# Shaping a minibinder against a cupin domain-containing protein

The target, a cupin domain-containing protein: MAAIGNPLSKTTATPNVNAVDAREIPELDPQPRDADGHGYVDFLASDKLSVGLAVWPRGATDHQRPHSEDEVYYVIEGRGTIRVADEDRLVQPGSLIFVGAGVEHRFHDIEDDLRVLVFWAPPHATRS

The starting design, a 64-residue minibinder: MSFYEQLLEKAKEVKKENPDDEFLEFLVDEFEKALKEGDESHTLLFAIALIIYIAELRREKKKQ

Predicted structure:
Amino acid sequence: MAAIGNPLSKTTATPNVNAVDAREIPELDPQPRDADGHGYVDFLASDKLSVGLAVWPRGATDHQRPHSEDEVYYVIEGRGTIRVADEDRLVQPGSLIFVGAGVEHRFHDIEDDLRVLVFWAPPHATRS
Amino acid sequence: MSFYEQLLEKAKEVKKENPDDEFLEFLVDEFEKALKEGDESHTLLFAIALIIYIAELRREKKKQ
Repeated sequence: MAAIGNPLSKTTATPNVNAVDAREIPELDPQPRDADGHGYVDFLASDKLSVGLAVWPRGATDHQRPHSEDEVYYVIEGRGTIRVADEDRLVQPGSLIFVGAGVEHRFHDIEDDLRVLVFWAPPHATRS
Repeated sequence: MSFYEQLLEKAKEVKKENPDDEFLEFLVDEFEKALKEGDESHTLLFAIALIIYIAELRREKKKQ
């Protein structure tokens, strides 16, 4: 059996943390923790980089604080605006954004529910 | 030539084809810097960003 995760398979094997784990994006369901329905799930990690899926519903307020990691966002669904430092840019499916460590940023004027892949270097320090 | 070196050469070709794309220039410069410095985390980050961005540029051109 390949070490890459298969969402239809129930195995006892521990996933290989150094291998790419393939997942169906629709099956990732970030659990919202704030009043605006924002959620995040970290679904792939190695010792060099981690990957997650962030969601913001239409009209949500993005309460992000600056992170200690460099980030790349890839917008897979939705439409809105991102502010990075003092610049605003429209985002839509296919948009790719780099945010440097410590730089203030937030999505705003979210017109359609956003689903955004997030790549972190170094790996994002999330607590379970 | 390693995969990352091949990617850098390809990305530089795409940069020449898109001289006004400041974001592409930024990605290429950061990738080259990370690769030369042996910064594995940022080499991987910027390799992923470049692959995605170049694919998106190609998709946009096919729509034209």

The site lies mostly on the target's strands, where Leu49, Val72, Tyr74, Leu96, Phe98, Phe119 and Ala121 form a largely hydrophobic surface, accompanied by the charged Lys48 and Asp70. The binder meets it with helix 3, from Glu40 to Glu56, and with Phe23 and Phe26 of helix 2.

Every structure and binding effect here is computed rather than measured. Each candidate is made from the current lead, the best design so far, and compared with it.

## 1. Glu30Arg

Problem: Is predicted binding better after Glu30Arg, or not?

Solution: Better, yes. Glu30, on the binder's helix 2, has no steady partner, whereas arginine forms a salt bridge with target Asp70, and the pose shifts. A long, positive side chain probably suits this acidic neighbour better than a negative one. This candidate becomes the current lead.

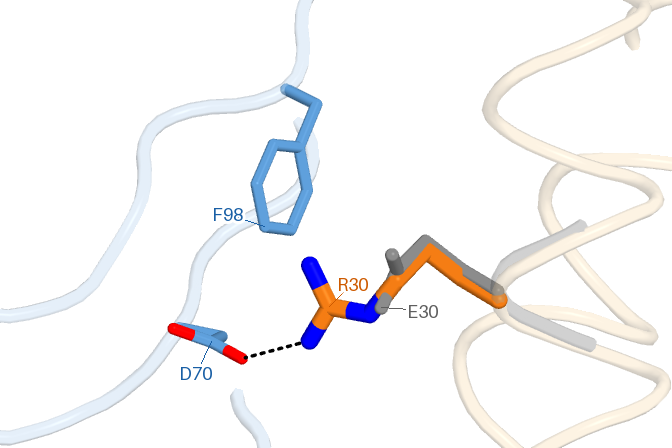
Glu30Arg, with the old side chain in gray, the new one in orange, and target Asp70 and Phe98 in blue. Here and below, any dashes link polar atoms that lie close in one sampled model; the text follows the consensus of the predictions, so the two can differ.

## 2. Phe23Ile, Ser41Gly, Phe46Met

Problem: Would you keep the candidate with Phe23Ile, Ser41Gly and Phe46Met, or drop it?

Solution: Drop it; predicted binding suffers badly, and no reliable pose emerges. In the lead, both phenylalanines touch target Phe98, and Ser41 hydrogen-bonds to the backbone of target Lys48. Losing the rings or the hydroxyl could hurt, but their effects cannot be separated.

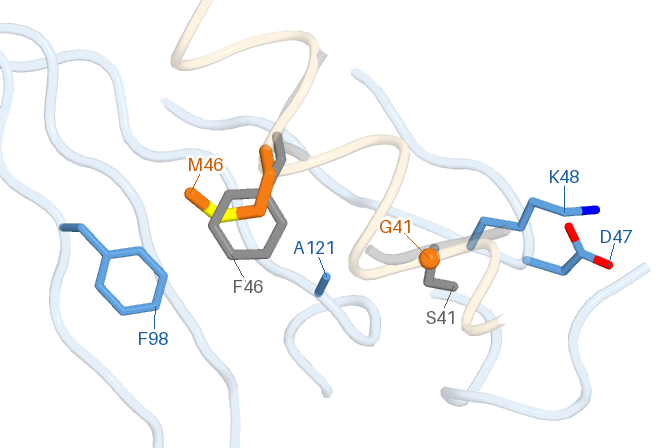
Ser41Gly and Phe46Met, with target Asp47, Lys48, Phe98 and Ala121.

## 3. Ala49Leu

Problem: True or false: the Ala49Leu candidate is predicted to bind less tightly than the current lead.

Solution: True, by a wide margin. Ala49, midway along binder helix 3, rests against target Val72. With leucine there, the binder cannot be placed with confidence, which suggests that this spot has little room beyond a methyl group.

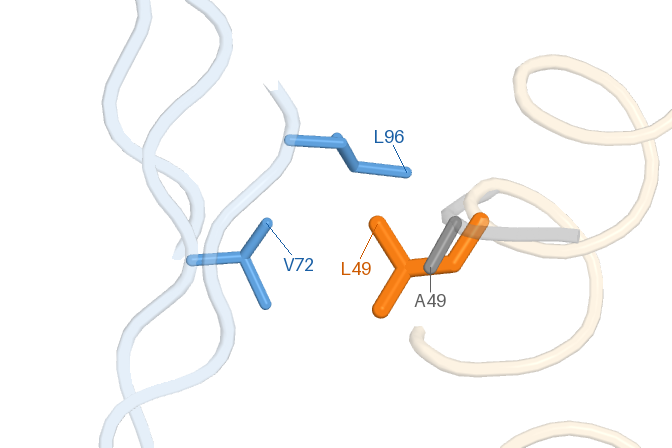
Ala49Leu, with target Val72 and Leu96.

## 4. Phe26Met, Leu45Phe, Ile52Glu

Problem: Is predicted binding impaired by Phe26Met, Leu45Phe and Ile52Glu?

Solution: Yes, severely, and the pose becomes uncertain. In the lead, Phe26 meets target Phe98, Leu45 nestles among target Leu49, Val72, Phe119 and Ala121, and Ile52 covers target Tyr74, Leu96 and Phe119. A lost ring, added bulk and a buried charge are all plausible causes.

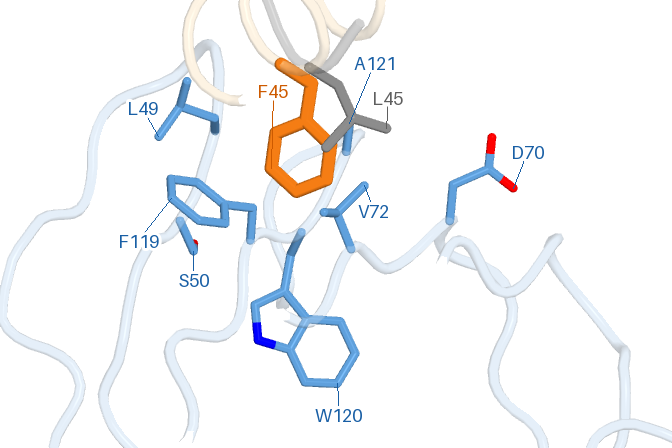
Leu45Phe, with target residues including Leu49, Val72, Phe119 and Ala121.

## 5. Asp20Gly

Problem: Is modelled binding better after Asp20Gly, or not?

Solution: Not better; it is essentially unchanged. This position lies in a binder loop, and neither aspartate nor glycine steadily touches the target. The lead stays as it is.

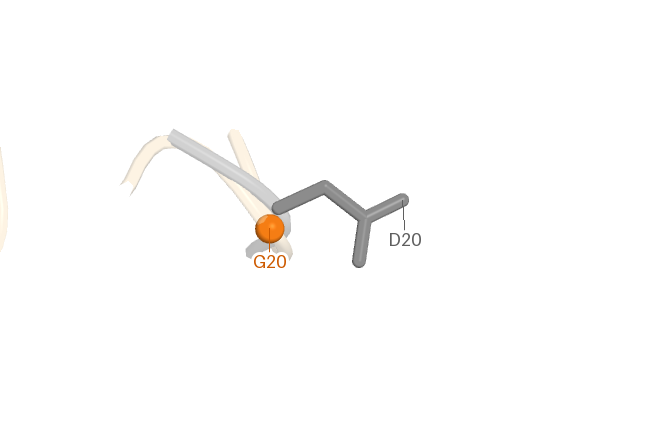
Asp20Gly, with no target residue near enough to draw.

## 6. Phe23His, Leu44Lys, Ile52Met

Problem: Would you keep or drop the candidate with Phe23His, Leu44Lys and Ile52Met?

Solution: Drop it; computed binding falls sharply, leaving no dependable pose. Histidine brings polarity where binder Phe23 meets target Leu96 and Phe98. Lysine puts a positive charge where binder Leu44 meets target Lys48 and Leu49, and methionine replaces the branched Ile52 with a more flexible chain. Any of these may contribute.

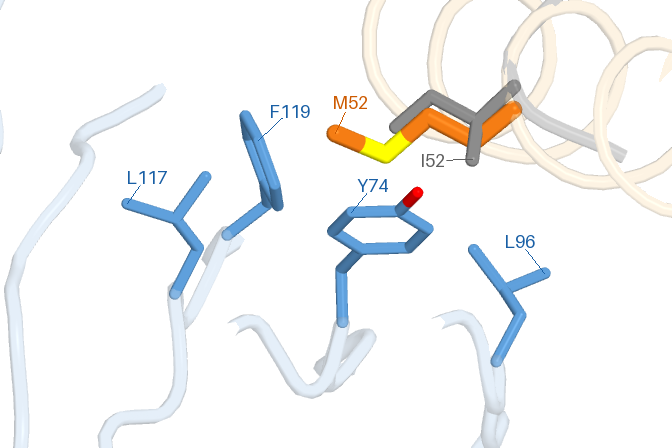
Ile52Met, with target Tyr74, Leu96, Leu117 and Phe119.

## 7. Leu45Met

Problem: True or false: Leu45Met is expected to loosen binding relative to the current lead.

Solution: True, predicted binding is weaker. Methionine keeps target Val72 and Ala121 but trades Leu49 and Phe119 for Asp70, Glu71 and Trp120. Binder Ala49 also loses touch with target Val72. Branched leucine seems to fill this hydrophobic hollow better.

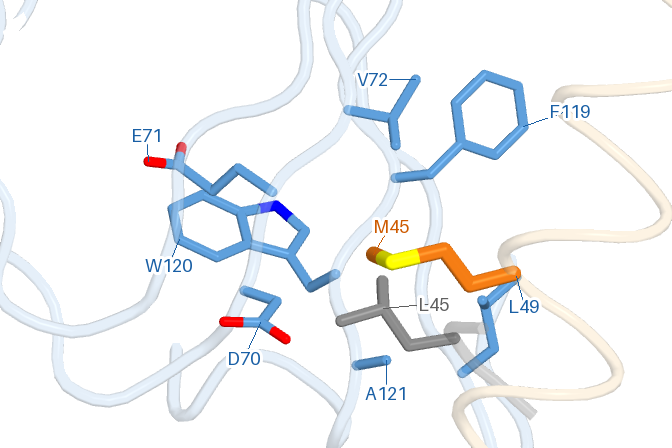
Leu45Met, with target Leu49, Asp70, Glu71, Val72, Phe119, Trp120 and Ala121.

## 8. Phe23Trp, His42Val, Ala49Tyr

Problem: Is computed binding impaired by Phe23Trp, His42Val and Ala49Tyr?

Solution: Yes, greatly, and no trustworthy pose remains. Tryptophan enlarges the ring beside target Leu96 and Phe98, valine cannot make histidine's hydrogen bond to target Asp70, and tyrosine adds bulk facing target Val72. Crowding at binder position 49 would agree with candidate 3, though it is not isolated here.

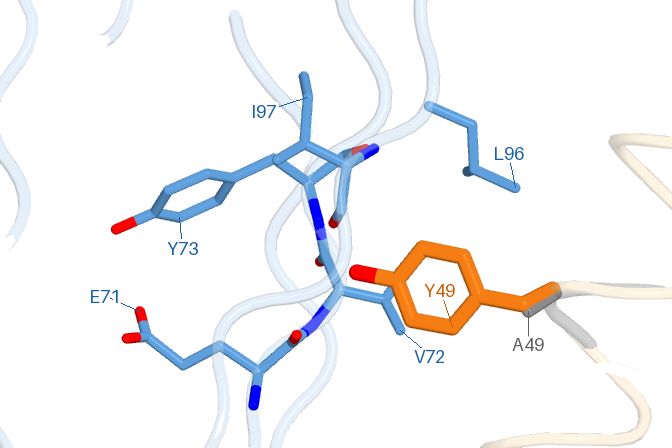
Ala49Tyr laid onto the earlier design's pose, with target Glu71, Val72, Tyr73, Leu96 and Ile97.

## 9. Arg30Ser, Glu40Val, Ala49Met

Problem: Is predicted binding better after Arg30Ser, Glu40Val and Ala49Met, or not?

Solution: It is much worse. Serine gives up the salt bridge to target Asp70, and valine touches target Lys48 without pairing with its charge. Methionine reaches beyond target Val72 to Leu96 and Phe98, while binder Phe23 loses Phe98. The new contacts apparently cannot offset the lost charge pairs and disturbed packing.

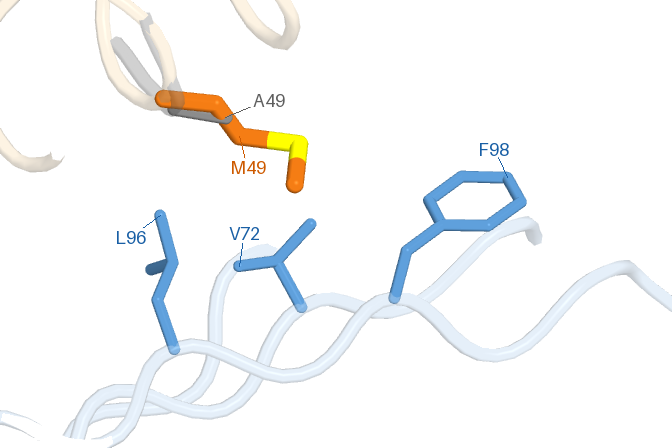
Ala49Met, with target Val72, Leu96 and Phe98.

## 10. Leu35Met

Problem: Would you keep the Leu35Met candidate or drop it?

Solution: Either way; predicted binding hardly shifts. One hydrophobic residue replaces another on binder helix 2, and neither makes lasting contact with the target. The lead retains leucine.

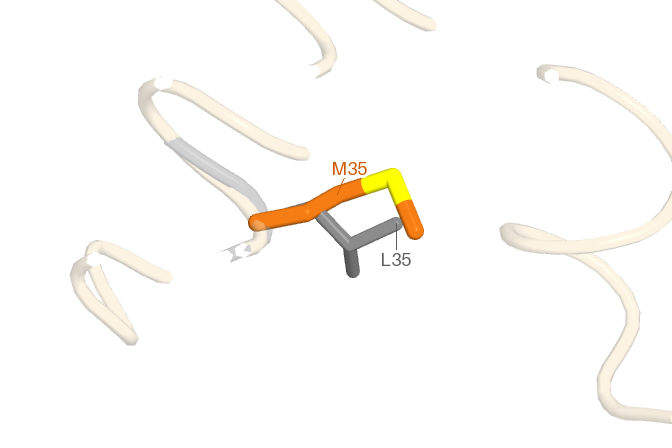
Leu35Met, with no target residue within drawing range.

## 11. Phe46Trp

Problem: True or false: the Phe46Trp candidate is modelled to bind less tightly than the current lead.

Solution: True. Tryptophan on helix 3 still meets target Phe98, but binder Phe23 loses that partner, and binder Arg30 loses its salt bridge to target Asp70. The larger ring appears to hold its own contact at its neighbours' expense.

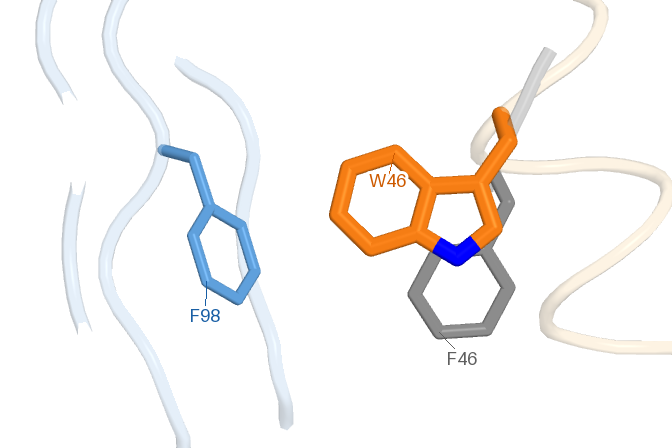
Phe46Trp, with target Phe98.

## 12. Ile48Val

Problem: Is predicted binding impaired by Ile48Val?

Solution: No, it is preserved. On helix 3, isoleucine touches target Leu49 and Phe119, while the shorter valine reaches only Phe119. The lost contact seems dispensable, perhaps because binder Leu44 and Leu45 also cover Leu49. The lead retains isoleucine.

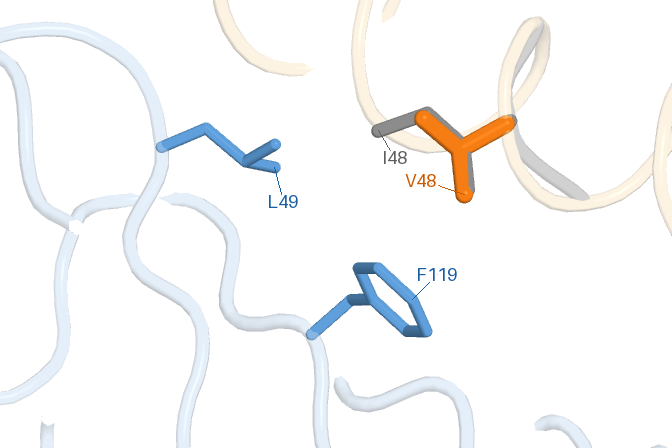
Ile48Val, with target Leu49 and Phe119.

## 13. His42Tyr

Problem: Is computed binding better after His42Tyr, or not?

Solution: No, it is far worse. Tyrosine still lies against target Asp70 and Ala121, but Asp70 loses both the histidine's hydrogen bond and the salt bridge from binder Arg30. The longer ring may disrupt the polar arrangement around this acid.

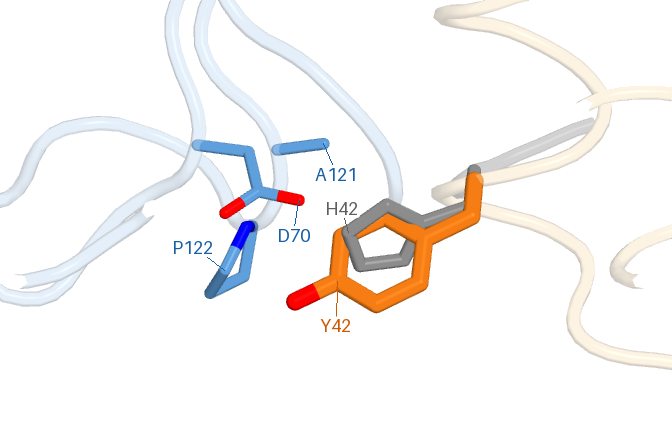
His42Tyr, with target Asp70, Ala121 and Pro122.

## 14. Asp20Gly, Tyr53Lys, Ala55Gly

Problem: Would you keep or drop the candidate with Asp20Gly, Tyr53Lys and Ala55Gly?

Solution: Keep it; predicted binding improves. On helix 3, Lys53 only grazes target Leu96, against which tyrosine rests. Binder positions 20 and 55 have no steady partner before or after, while binder Leu45 gains contact with target Asp70. These contacts do not clearly explain the gain, and Asp20Gly alone is neutral. All three mutations enter the current lead.

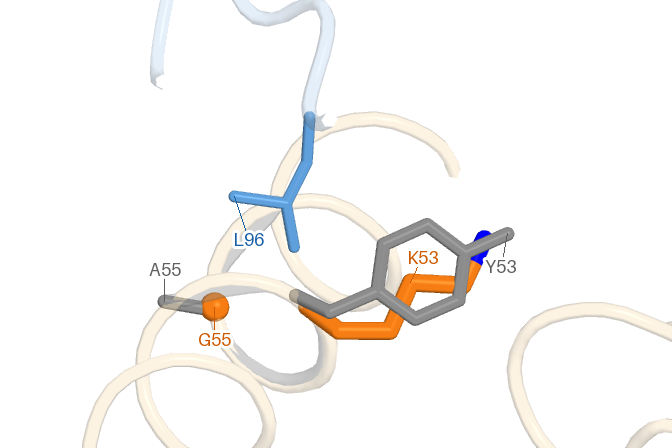
Tyr53Lys and Ala55Gly, with the old binder laid onto the new pose beside target Leu96.

## 15. Tyr4Phe, Arg59Lys, Lys62Ala

Problem: True or false: with Tyr4Phe, Arg59Lys and Lys62Ala, predicted binding is weaker than the current lead's.

Solution: False; it is roughly equal. Binder position 4 is on helix 1, and 59 and 62 lie late in helix 3. None engages the target steadily with either side chain, and the lead stands.

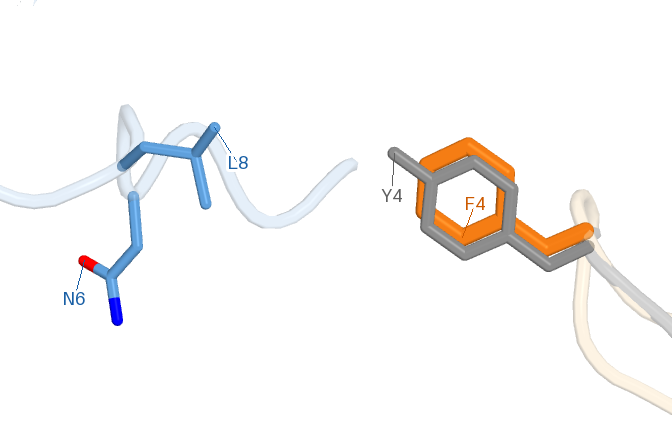
Tyr4Phe, with target Asn6 and Leu8.

## 16. Leu45Tyr, Phe46Tyr, Glu56Tyr

Problem: Is modelled binding impaired by Leu45Tyr, Phe46Tyr and Glu56Tyr?

Solution: Yes, heavily, and the binder's placement is unresolved. The mutations put a large ring in the hollow that binder Leu45 fills, add a hydroxyl near target Phe98, and remove the glutamate that hydrogen-bonds to target Tyr74. Crowding and misplaced polarity are plausible, but no single mutation can be blamed.

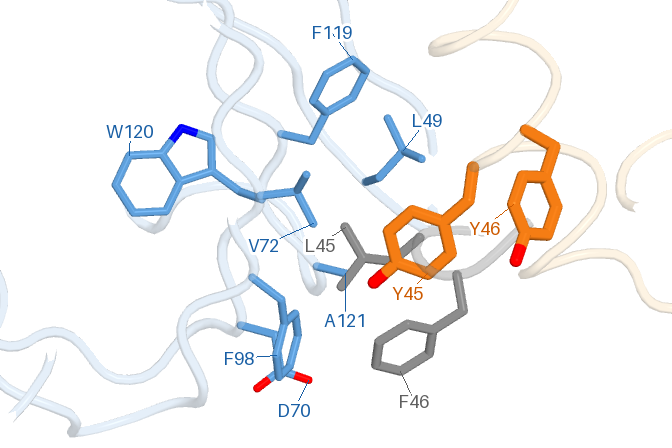
Leu45Tyr and Phe46Tyr, with target residues including Leu49, Val72, Phe98 and Phe119.

## 17. Tyr4Gln, His42Ser, Lys53Tyr

Problem: Is predicted binding better after Tyr4Gln, His42Ser and Lys53Tyr, or not?

Solution: Not better; it is about the same, so the lead stands. Serine gives up histidine's contacts with target Asp70 and Ala121, Tyr53 settles back against target Leu96, and binder position 4 remains unengaged. Unless the changes offset each other, the histidine's hydrogen bond is dispensable, which suggests that His42Tyr suffers mainly from bulk.

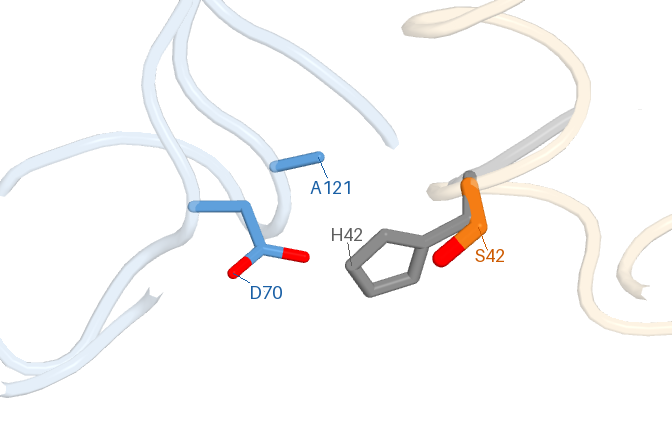
His42Ser, with target Asp70 and Ala121.

## The final design

Candidate 14 is the best overall. It carries Asp20Gly, Glu30Arg, Tyr53Lys and Ala55Gly, has a confidently modelled interface, and is predicted to bind far better than the starting design.

Its sequence: MSFYEQLLEKAKEVKKENPGDEFLEFLVDRFEKALKEGDESHTLLFAIALIIKIGELRREKKKQ

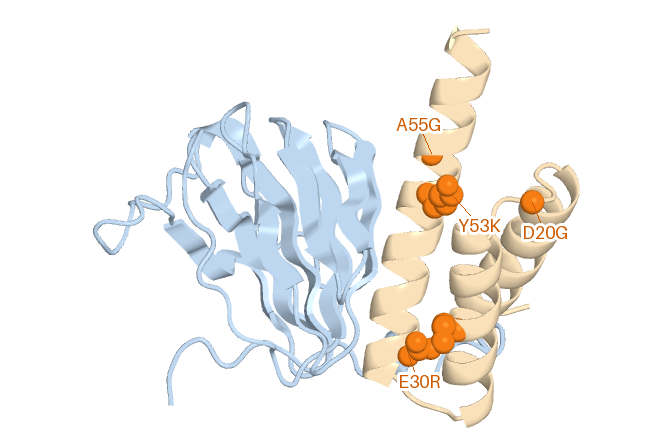
The final complex, with the target in pale blue, the binder in pale orange, and side chains that differ from the start as orange spheres.

## What this target wants

The predictions favor a closely fitted hydrophobic face on binder helix 3: leucine at 45 among target Leu49, Val72, Phe119 and Ala121, a small alanine at 49 over target Val72, and phenylalanine at 46 against target Phe98. Position 48 accepts isoleucine or valine. Binder Phe23, Phe26, Leu44 and Ile52 complete the hydrophobic interface, though they are tested only in combinations.

Around this core, the predictions favor arginine at binder position 30 to pair with target Asp70. Position 42 suits histidine and appears to tolerate serine. Binder Glu40 and Ser41 engage target Lys48, and binder Glu56 engages target Tyr74, but their individual worth is unsettled.

The predictions argue against extra bulk at binder positions 42, 46 and 49, and against methionine at 45. Even a mutation that keeps or adds contacts can lower predicted binding when its neighbours lose theirs.